Nanobody designs against a Halomonas ComE-like DNA-binding protein

The starting design is a 126-residue nanobody (VHH) that sits against helices and loops of its target, the DNA uptake protein ComE-like DNA-binding protein from Halomonas. All structures and outcomes here come from prediction, not measurement.

Target sequence: MASQARDCIDLNSASVERLDELPHVGPARAEDIVRGRPWASPDELTRIGGIGSGRFEDIQESGLLCR

Starting design: QVQLQESGGGLVQAGGSLRLSCAASGSSFIVDTMGWYRQAPGKEREFVAGISWGGSANYADSVKGRFTISRDNAKNTVYLQMNSLKPEDTAVYYCAVRVIDIGVLITGLSGYQAYWGQGTQVTVSS

Predicted structure:
Amino acid sequence: MASQARDCIDLNSASVERLDELPHVGPARAEDIVRGRPWASPDELTRIGGIGSGRFEDIQESGLLCR
Amino acid sequence: QVQLQESGGGLVQAGGSLRLSCAASGSSFIVDTMGWYRQAPGKEREFVAGISWGGSANYADSVKGRFTISRDNAKNTVYLQMNSLKPEDTAVYYCAVRVIDIGVLITGLSGYQAYWGQGTQVTVSS
């Protein structure tokens, strides 16, 4: 049982190292997330190359994102 | 190219209100998500609020219930209504905007570009 409020990853503030923990997000995609700030909702992640609807669903189902 | 013009900062007493504006201008772009960050002296820049083209908004926990982000898509302008201001809200506020370059094929973020304003000072006195 994990608390999303305490350990969750915020797309708008998290470090590249924290972002790298997301499924399908390595160092290059983590840098793309930082460069693409601001993010209004997690579904905007499909704007990143290589993150389609399927990979976004994996990221969402991980439970790691805030909100 | 995109230029951002911020306005609306200033000095206000605690409990007061301010409204910030940021207009995006230029050619050959479509505005995507817009938002605000802030940086207090000696602190890291922090996210305040963001709003998608369709109007979905999100907020940092420290400002929820006090700040409201909105946008006027016809003017490519984002607003931040700041109510119940506290001295802790004192910071330089930066507009941040992600745009889509119309002249580039959109594949991943290579067609998306983020721009930042020069910042506007907000000072909340007790």

Numbering is sequential along each chain, not an antibody scheme. In CDR3, binder R98 hydrogen bonds to the backbone of target G36 and P38, rests against G36 and W39, and forms a salt bridge with E44, close to the like-charged R47. Binder A96 meets target P38, binder L109 meets target D32, W39 and I48, and binder Y112 lies against target R47.

In CDR1, binder D32 pairs with target R47, while binder T33 contacts target P38 and A40 and hydrogen bonds to E44. In CDR2, binder N58 reaches target W39 and A40. Framework Y37 and F47 meet target N12, with Y37 also against target R37.

Each design is compared with the parent sequence, the best one up to that point.

1. R98Y makes the modelled interaction much weaker, and the binder can no longer be placed reliably. Tyrosine cannot reproduce arginine's salt bridge to target E44 or its set of backbone hydrogen bonds, which probably explains the loss.

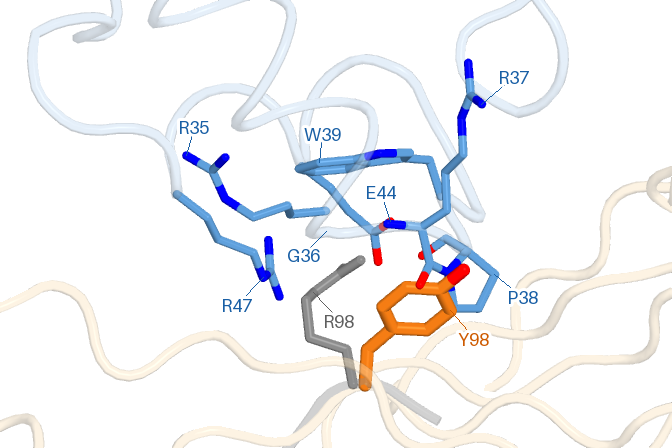
R98Y laid onto the parent's pose, with the old side chain gray, the new one orange and target residues, including G36, P38, W39 and E44, blue. Throughout, dashed lines are the polar contacts of just the one model drawn; the discussion ignores those that don't recur across predictions.

2. With W53L/I106L/Y112F, predicted affinity rises, and this becomes the parent sequence. Binder positions 53 and 106 have no consistent target contact before or after. Where Y112 met only target R47, F112 also reaches D32, R35, G36 and I48, and binder S110 gains a hydrogen bond to the target G49 backbone. Losing the hydroxyl may let the ring settle closer, though this design alone cannot apportion credit.

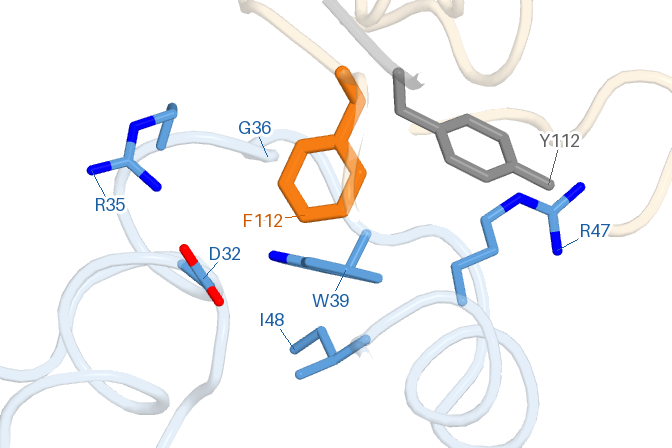
Y112F among target D32, R35, G36, R47 and I48.

3. I51Y/S52M is predicted to be very damaging. Both original CDR2 residues graze target A40, and S52 also grazes target E44. The larger side chains may crowd this edge, but with no dependable placement for the variant, neither can be singled out.

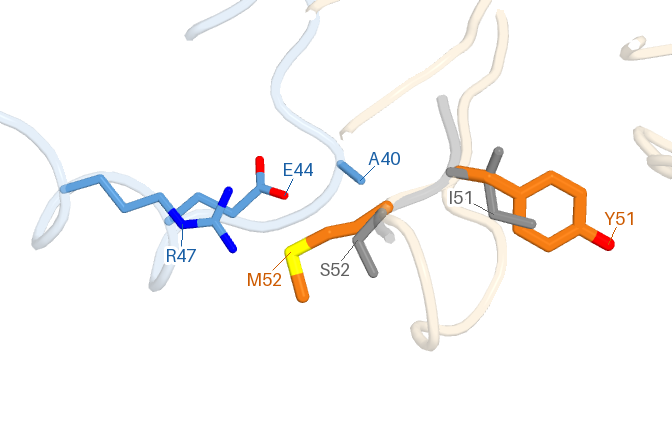
I51Y/S52M near target A40, E44 and R47.

4. G35A is far inferior by the score. Binder G35 only brushes target P38, yet one added methyl leaves the binding arrangement uncertain. There may be no room for a side chain beside the proline, or the nanobody's local shape may need glycine.

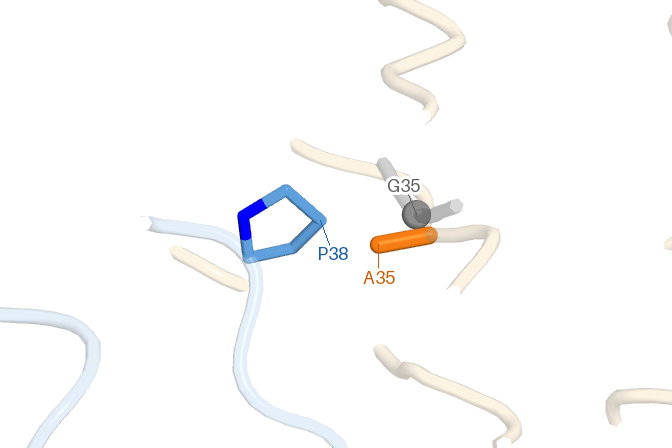
G35A beside target P38.

5. F112Y makes the modelled interaction weaker. The ring's contacts shrink back to target R47, and binder S110 loses its bond to target G49. Because binder L53 and L106 remain, this reversal isolates a benefit of phenylalanine, perhaps because the site accommodates a hydroxyl poorly.

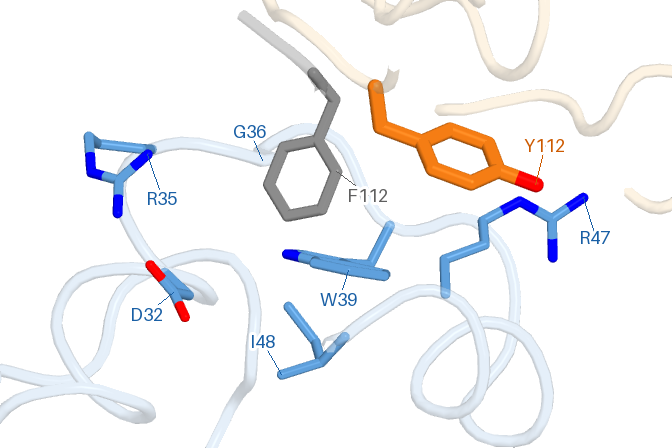
F112Y among target D32, R35, G36, R47 and I48.

6. Q113H is predicted to be harmless, with no real gain. Glutamine skims target R35 and histidine makes no lasting contact, suggesting that this touch contributes little. The parent sequence keeps Q113.

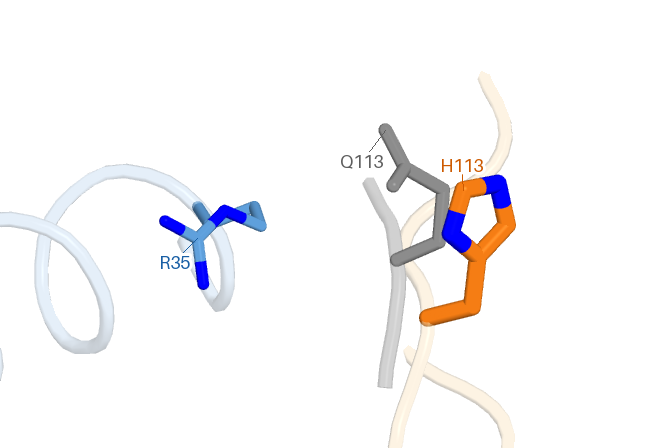
Q113H near target R35.

7. With D32Q/A96F/R98W, predicted affinity falls steeply. The substitutions remove the charges that paired with target R47 and E44 and put a large ring where alanine met target P38. Any of these could explain why no convincing complex emerges.

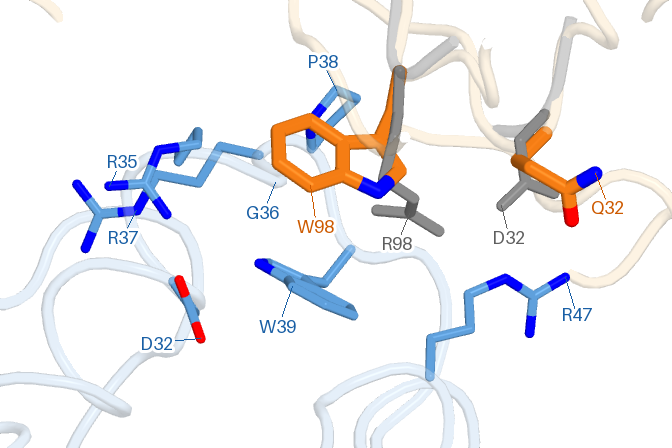
D32Q/R98W laid onto the parent's pose, near target G36, P38, W39 and R47.

8. R98T is predicted to be very harmful, and the binder's position becomes uncertain. Threonine is neutral and probably too short to reach arginine's partners, target G36, P38 and E44. Since a small replacement fares poorly just as tyrosine does, excess bulk alone is an unlikely explanation.

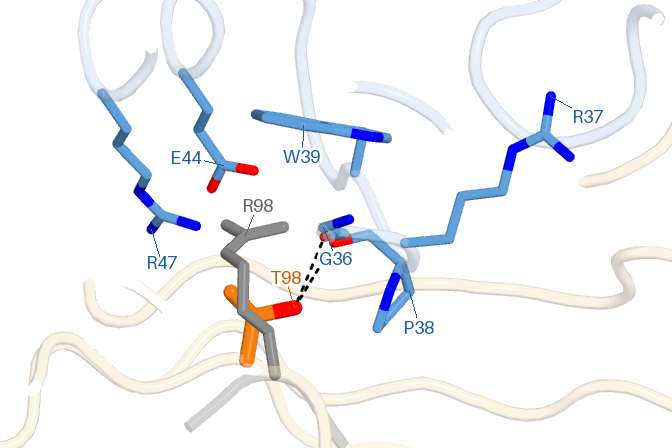
R98T facing target G36, P38, W39 and E44.

9. R98N/G108L/A114W weakens the modelled interaction greatly, leaving no trustworthy arrangement. Besides removing the arginine, it enlarges binder G108, which brushed target G49, and binder A114, whose backbone bonded to that of target R35. Losing R98 may be enough, so little can be concluded about the other two.

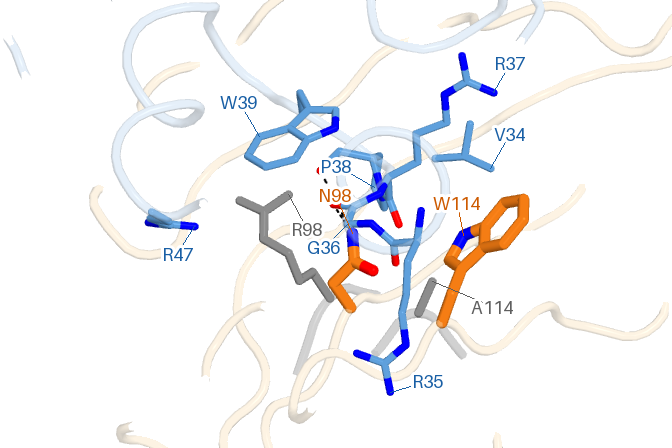
R98N/A114W along target R35, G36, R37, P38 and W39.

10. S52T leaves predicted affinity about level and is not carried forward. Threonine sits more fully against target A40 and E44 than serine does, but binder T33 loses its contact with target A40. The gain and loss may cancel.

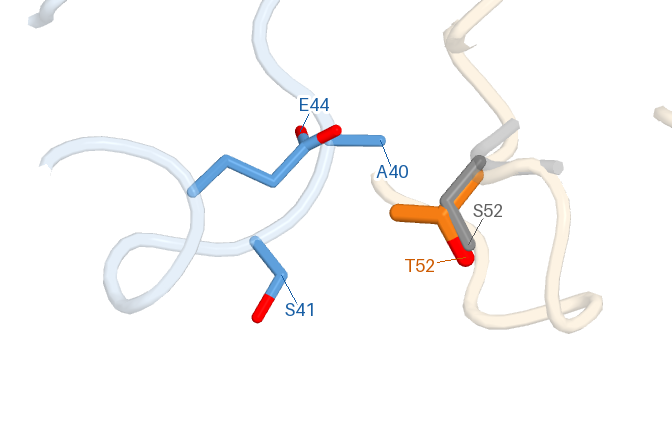
S52T beside target A40, S41 and E44.

11. F112H is predicted to be severely damaging. Phenylalanine lies between target D32, R35 and G36 and target R47 and I48, whereas the histidine variant has no reliable placement. Together with the tyrosine result, this suggests that the patch prefers a nonpolar ring.

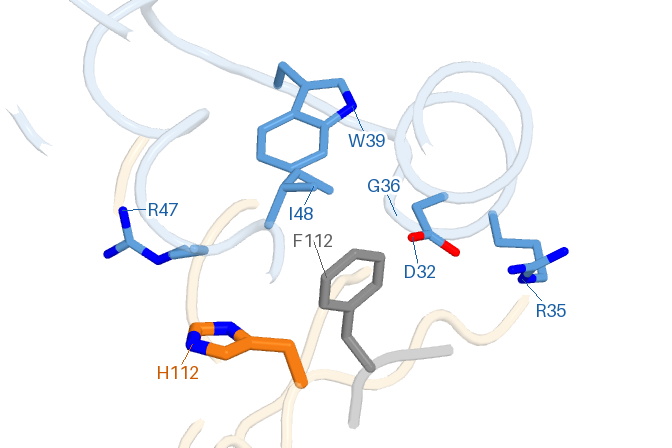
F112H among target D32, R35, G36, R47 and I48.

12. S56Y/A96Y is much inferior by the score. Binder S56 lightly touched target A40, and binder A96 fitted against target P38. Tyrosine could overfill either space, though the variant's structure is too uncertain to show which.

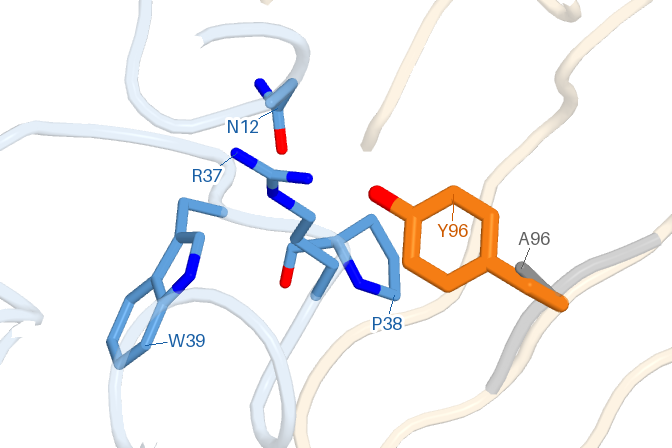
A96Y laid onto the parent's pose, near target N12, R37, P38 and W39.

13. T33F/A57V brings a large fall in predicted affinity, with no well-defined complex. Binder T33 lay against target P38, W39 and A40 and hydrogen bonded to E44. Phenylalanine cannot make that bond and may not fit, but valine at binder position 57, on the fringe of target A40, could also contribute.

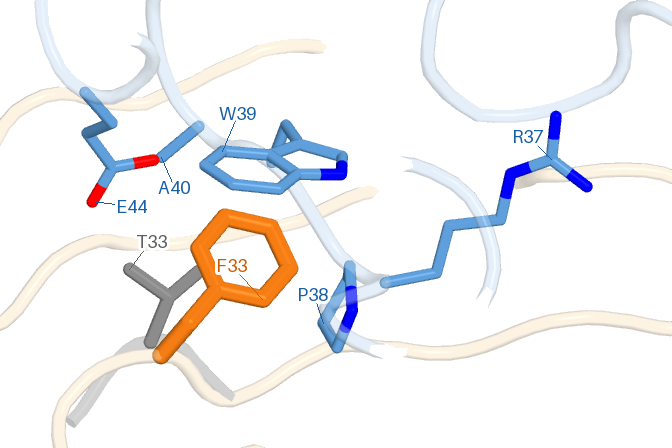
T33F laid onto the parent's pose, near target P38, W39, A40 and E44.

14. T33S is predicted to be tolerated, about level with the parent sequence, which keeps threonine. Serine gives up the bond to target E44 and the contacts with W39 and A40, but stays against P38 and bonds to its backbone. A small hydroxyl side chain seems able to serve in either way.

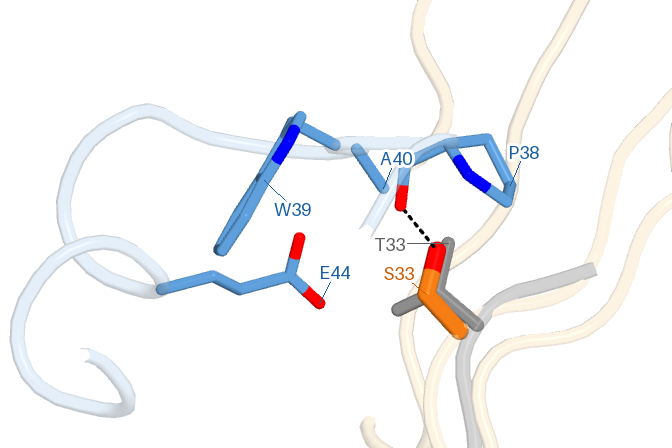
T33S beside target P38, W39, A40 and E44.

15. S28G/N58Q is predicted to be advantageous, and both substitutions enter the parent sequence. Binder position 28 has no consistent target contact in either form. Binder Q58 stays against target A40 but lacks asparagine's bond to the W39 backbone, and binder T33 loses its contact with target A40. These contacts do not explain the gain.

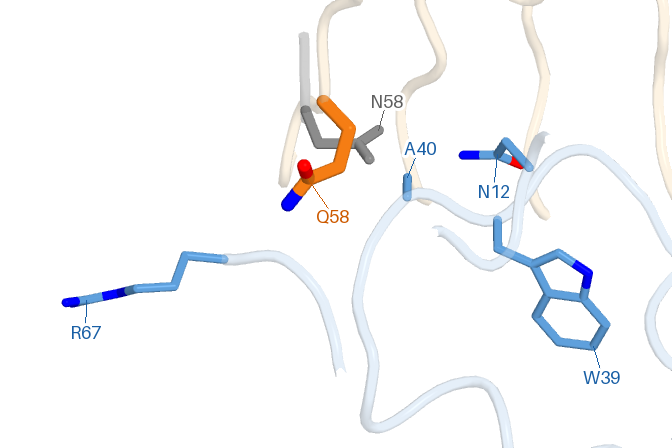
N58Q near target N12, W39, A40 and R67.

16. With D32Y, the modelled interaction gets far weaker and the binder has no clear position. The binder's aspartate formed a salt bridge with target R47 while lying near the like-charged E44. Losing the bridge, adding a bulky ring, or both apparently outweighs any relief of repulsion.

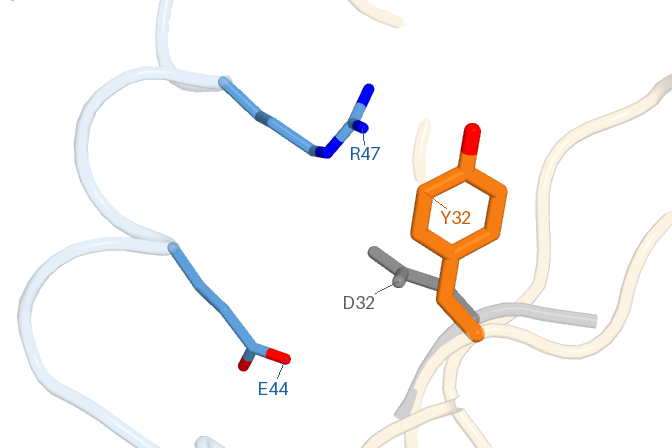
Binder D32Y near target E44 and R47.

17. D32A/G35D/A57V is predicted to be highly harmful and yields no dependable complex. It removes the salt bridge to target R47, puts a charge beside target P38 where even alanine fared badly, and enlarges a residue near target A40. Their effects cannot be separated.

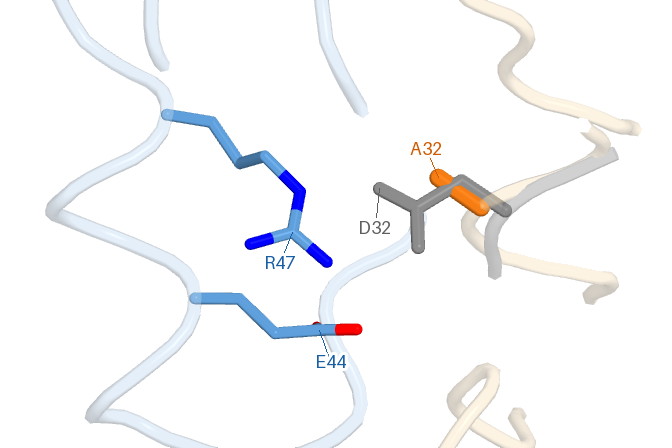
Binder D32A laid onto the parent's pose, near target E44 and R47.

18. A114S makes the modelled interaction stronger and is carried forward. In the parent sequence, binder A114 only skims target R35 and R37, whereas serine hydrogen bonds to the backbone of target R35, G36 and R37. The added hydroxyl probably satisfies exposed backbone groups while taking little extra room.

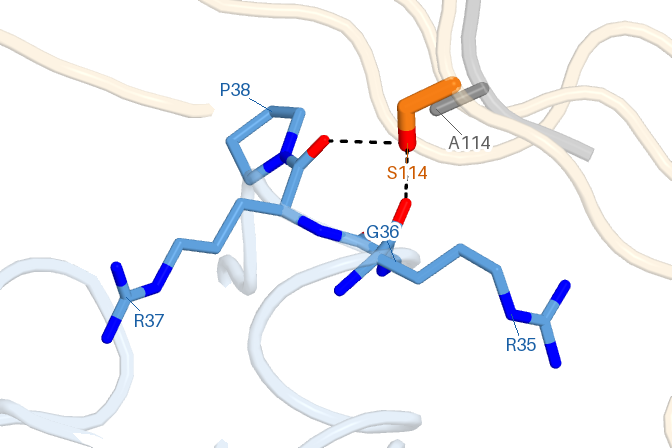
A114S along target R35, G36, R37 and P38.

19. With G35R/V97P/S110N, predicted affinity falls sharply and the binder cannot be located with confidence. Binder G35 and V97 both grazed target P38, and binder S110 bonded to the target G49 backbone. Arginine may crowd the interface, proline may distort the base of CDR3, and asparagine may disturb that bond.

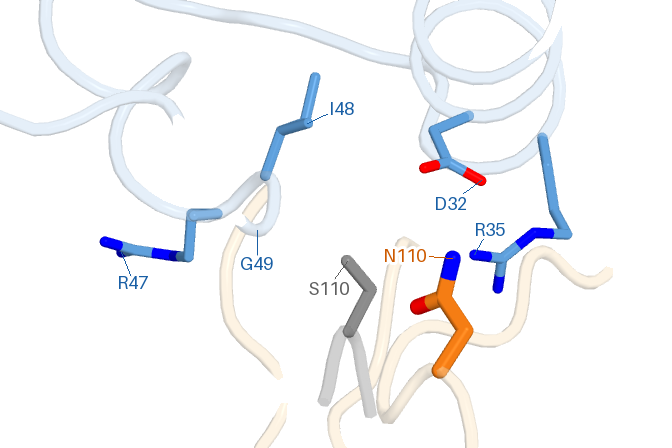
S110N laid onto the parent's pose, near target R47, I48 and G49.

The best design overall is design 18, which carries S28G/W53L/N58Q/I106L/Y112F/A114S. It is far superior to the start by the score, and its interface is predicted with moderate confidence.

Final design: QVQLQESGGGLVQAGGSLRLSCAASGSGFIVDTMGWYRQAPGKEREFVAGISLGGSAQYADSVKGRFTISRDNAKNTVYLQMNSLKPEDTAVYYCAVRVIDIGVLLTGLSGFQSYWGQGTQVTVSS

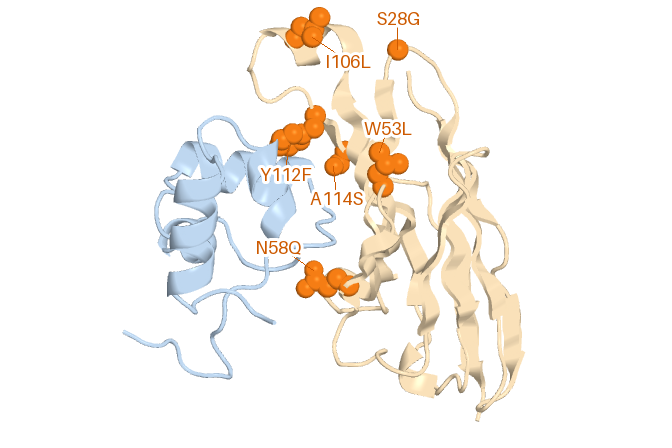
The whole final complex, with the target pale blue, the binder pale orange and side chains that differ from the start as orange spheres.

The predictions favor a binder that hydrogen bonds to the target backbone from R35 to P38 and complements the charges of target E44 and R47. Binder R98 does both, offering a long, positive side chain to that backbone and to E44, while binder D32 supplies the negative partner for target R47. The clearest individual gains come from a nonpolar phenylalanine at binder 112, against target D32, G36, R47 and I48, and a small hydroxyl side chain at binder 114. The final model also has binder I100 against target R47, binder S110 bonded to target G49, binder Q58 against target A40, and framework Y37 and F47 at target N12.

Around target P38, the predictions favor small binder residues: glycine at 35, threonine or serine at 33, and probably alanine at 96, which is only ever changed alongside other positions. They argue against replacing binder R98 or D32, making the ring at 112 more polar, or adding large side chains facing target P38 and A40, although that last caution rests on combined substitutions.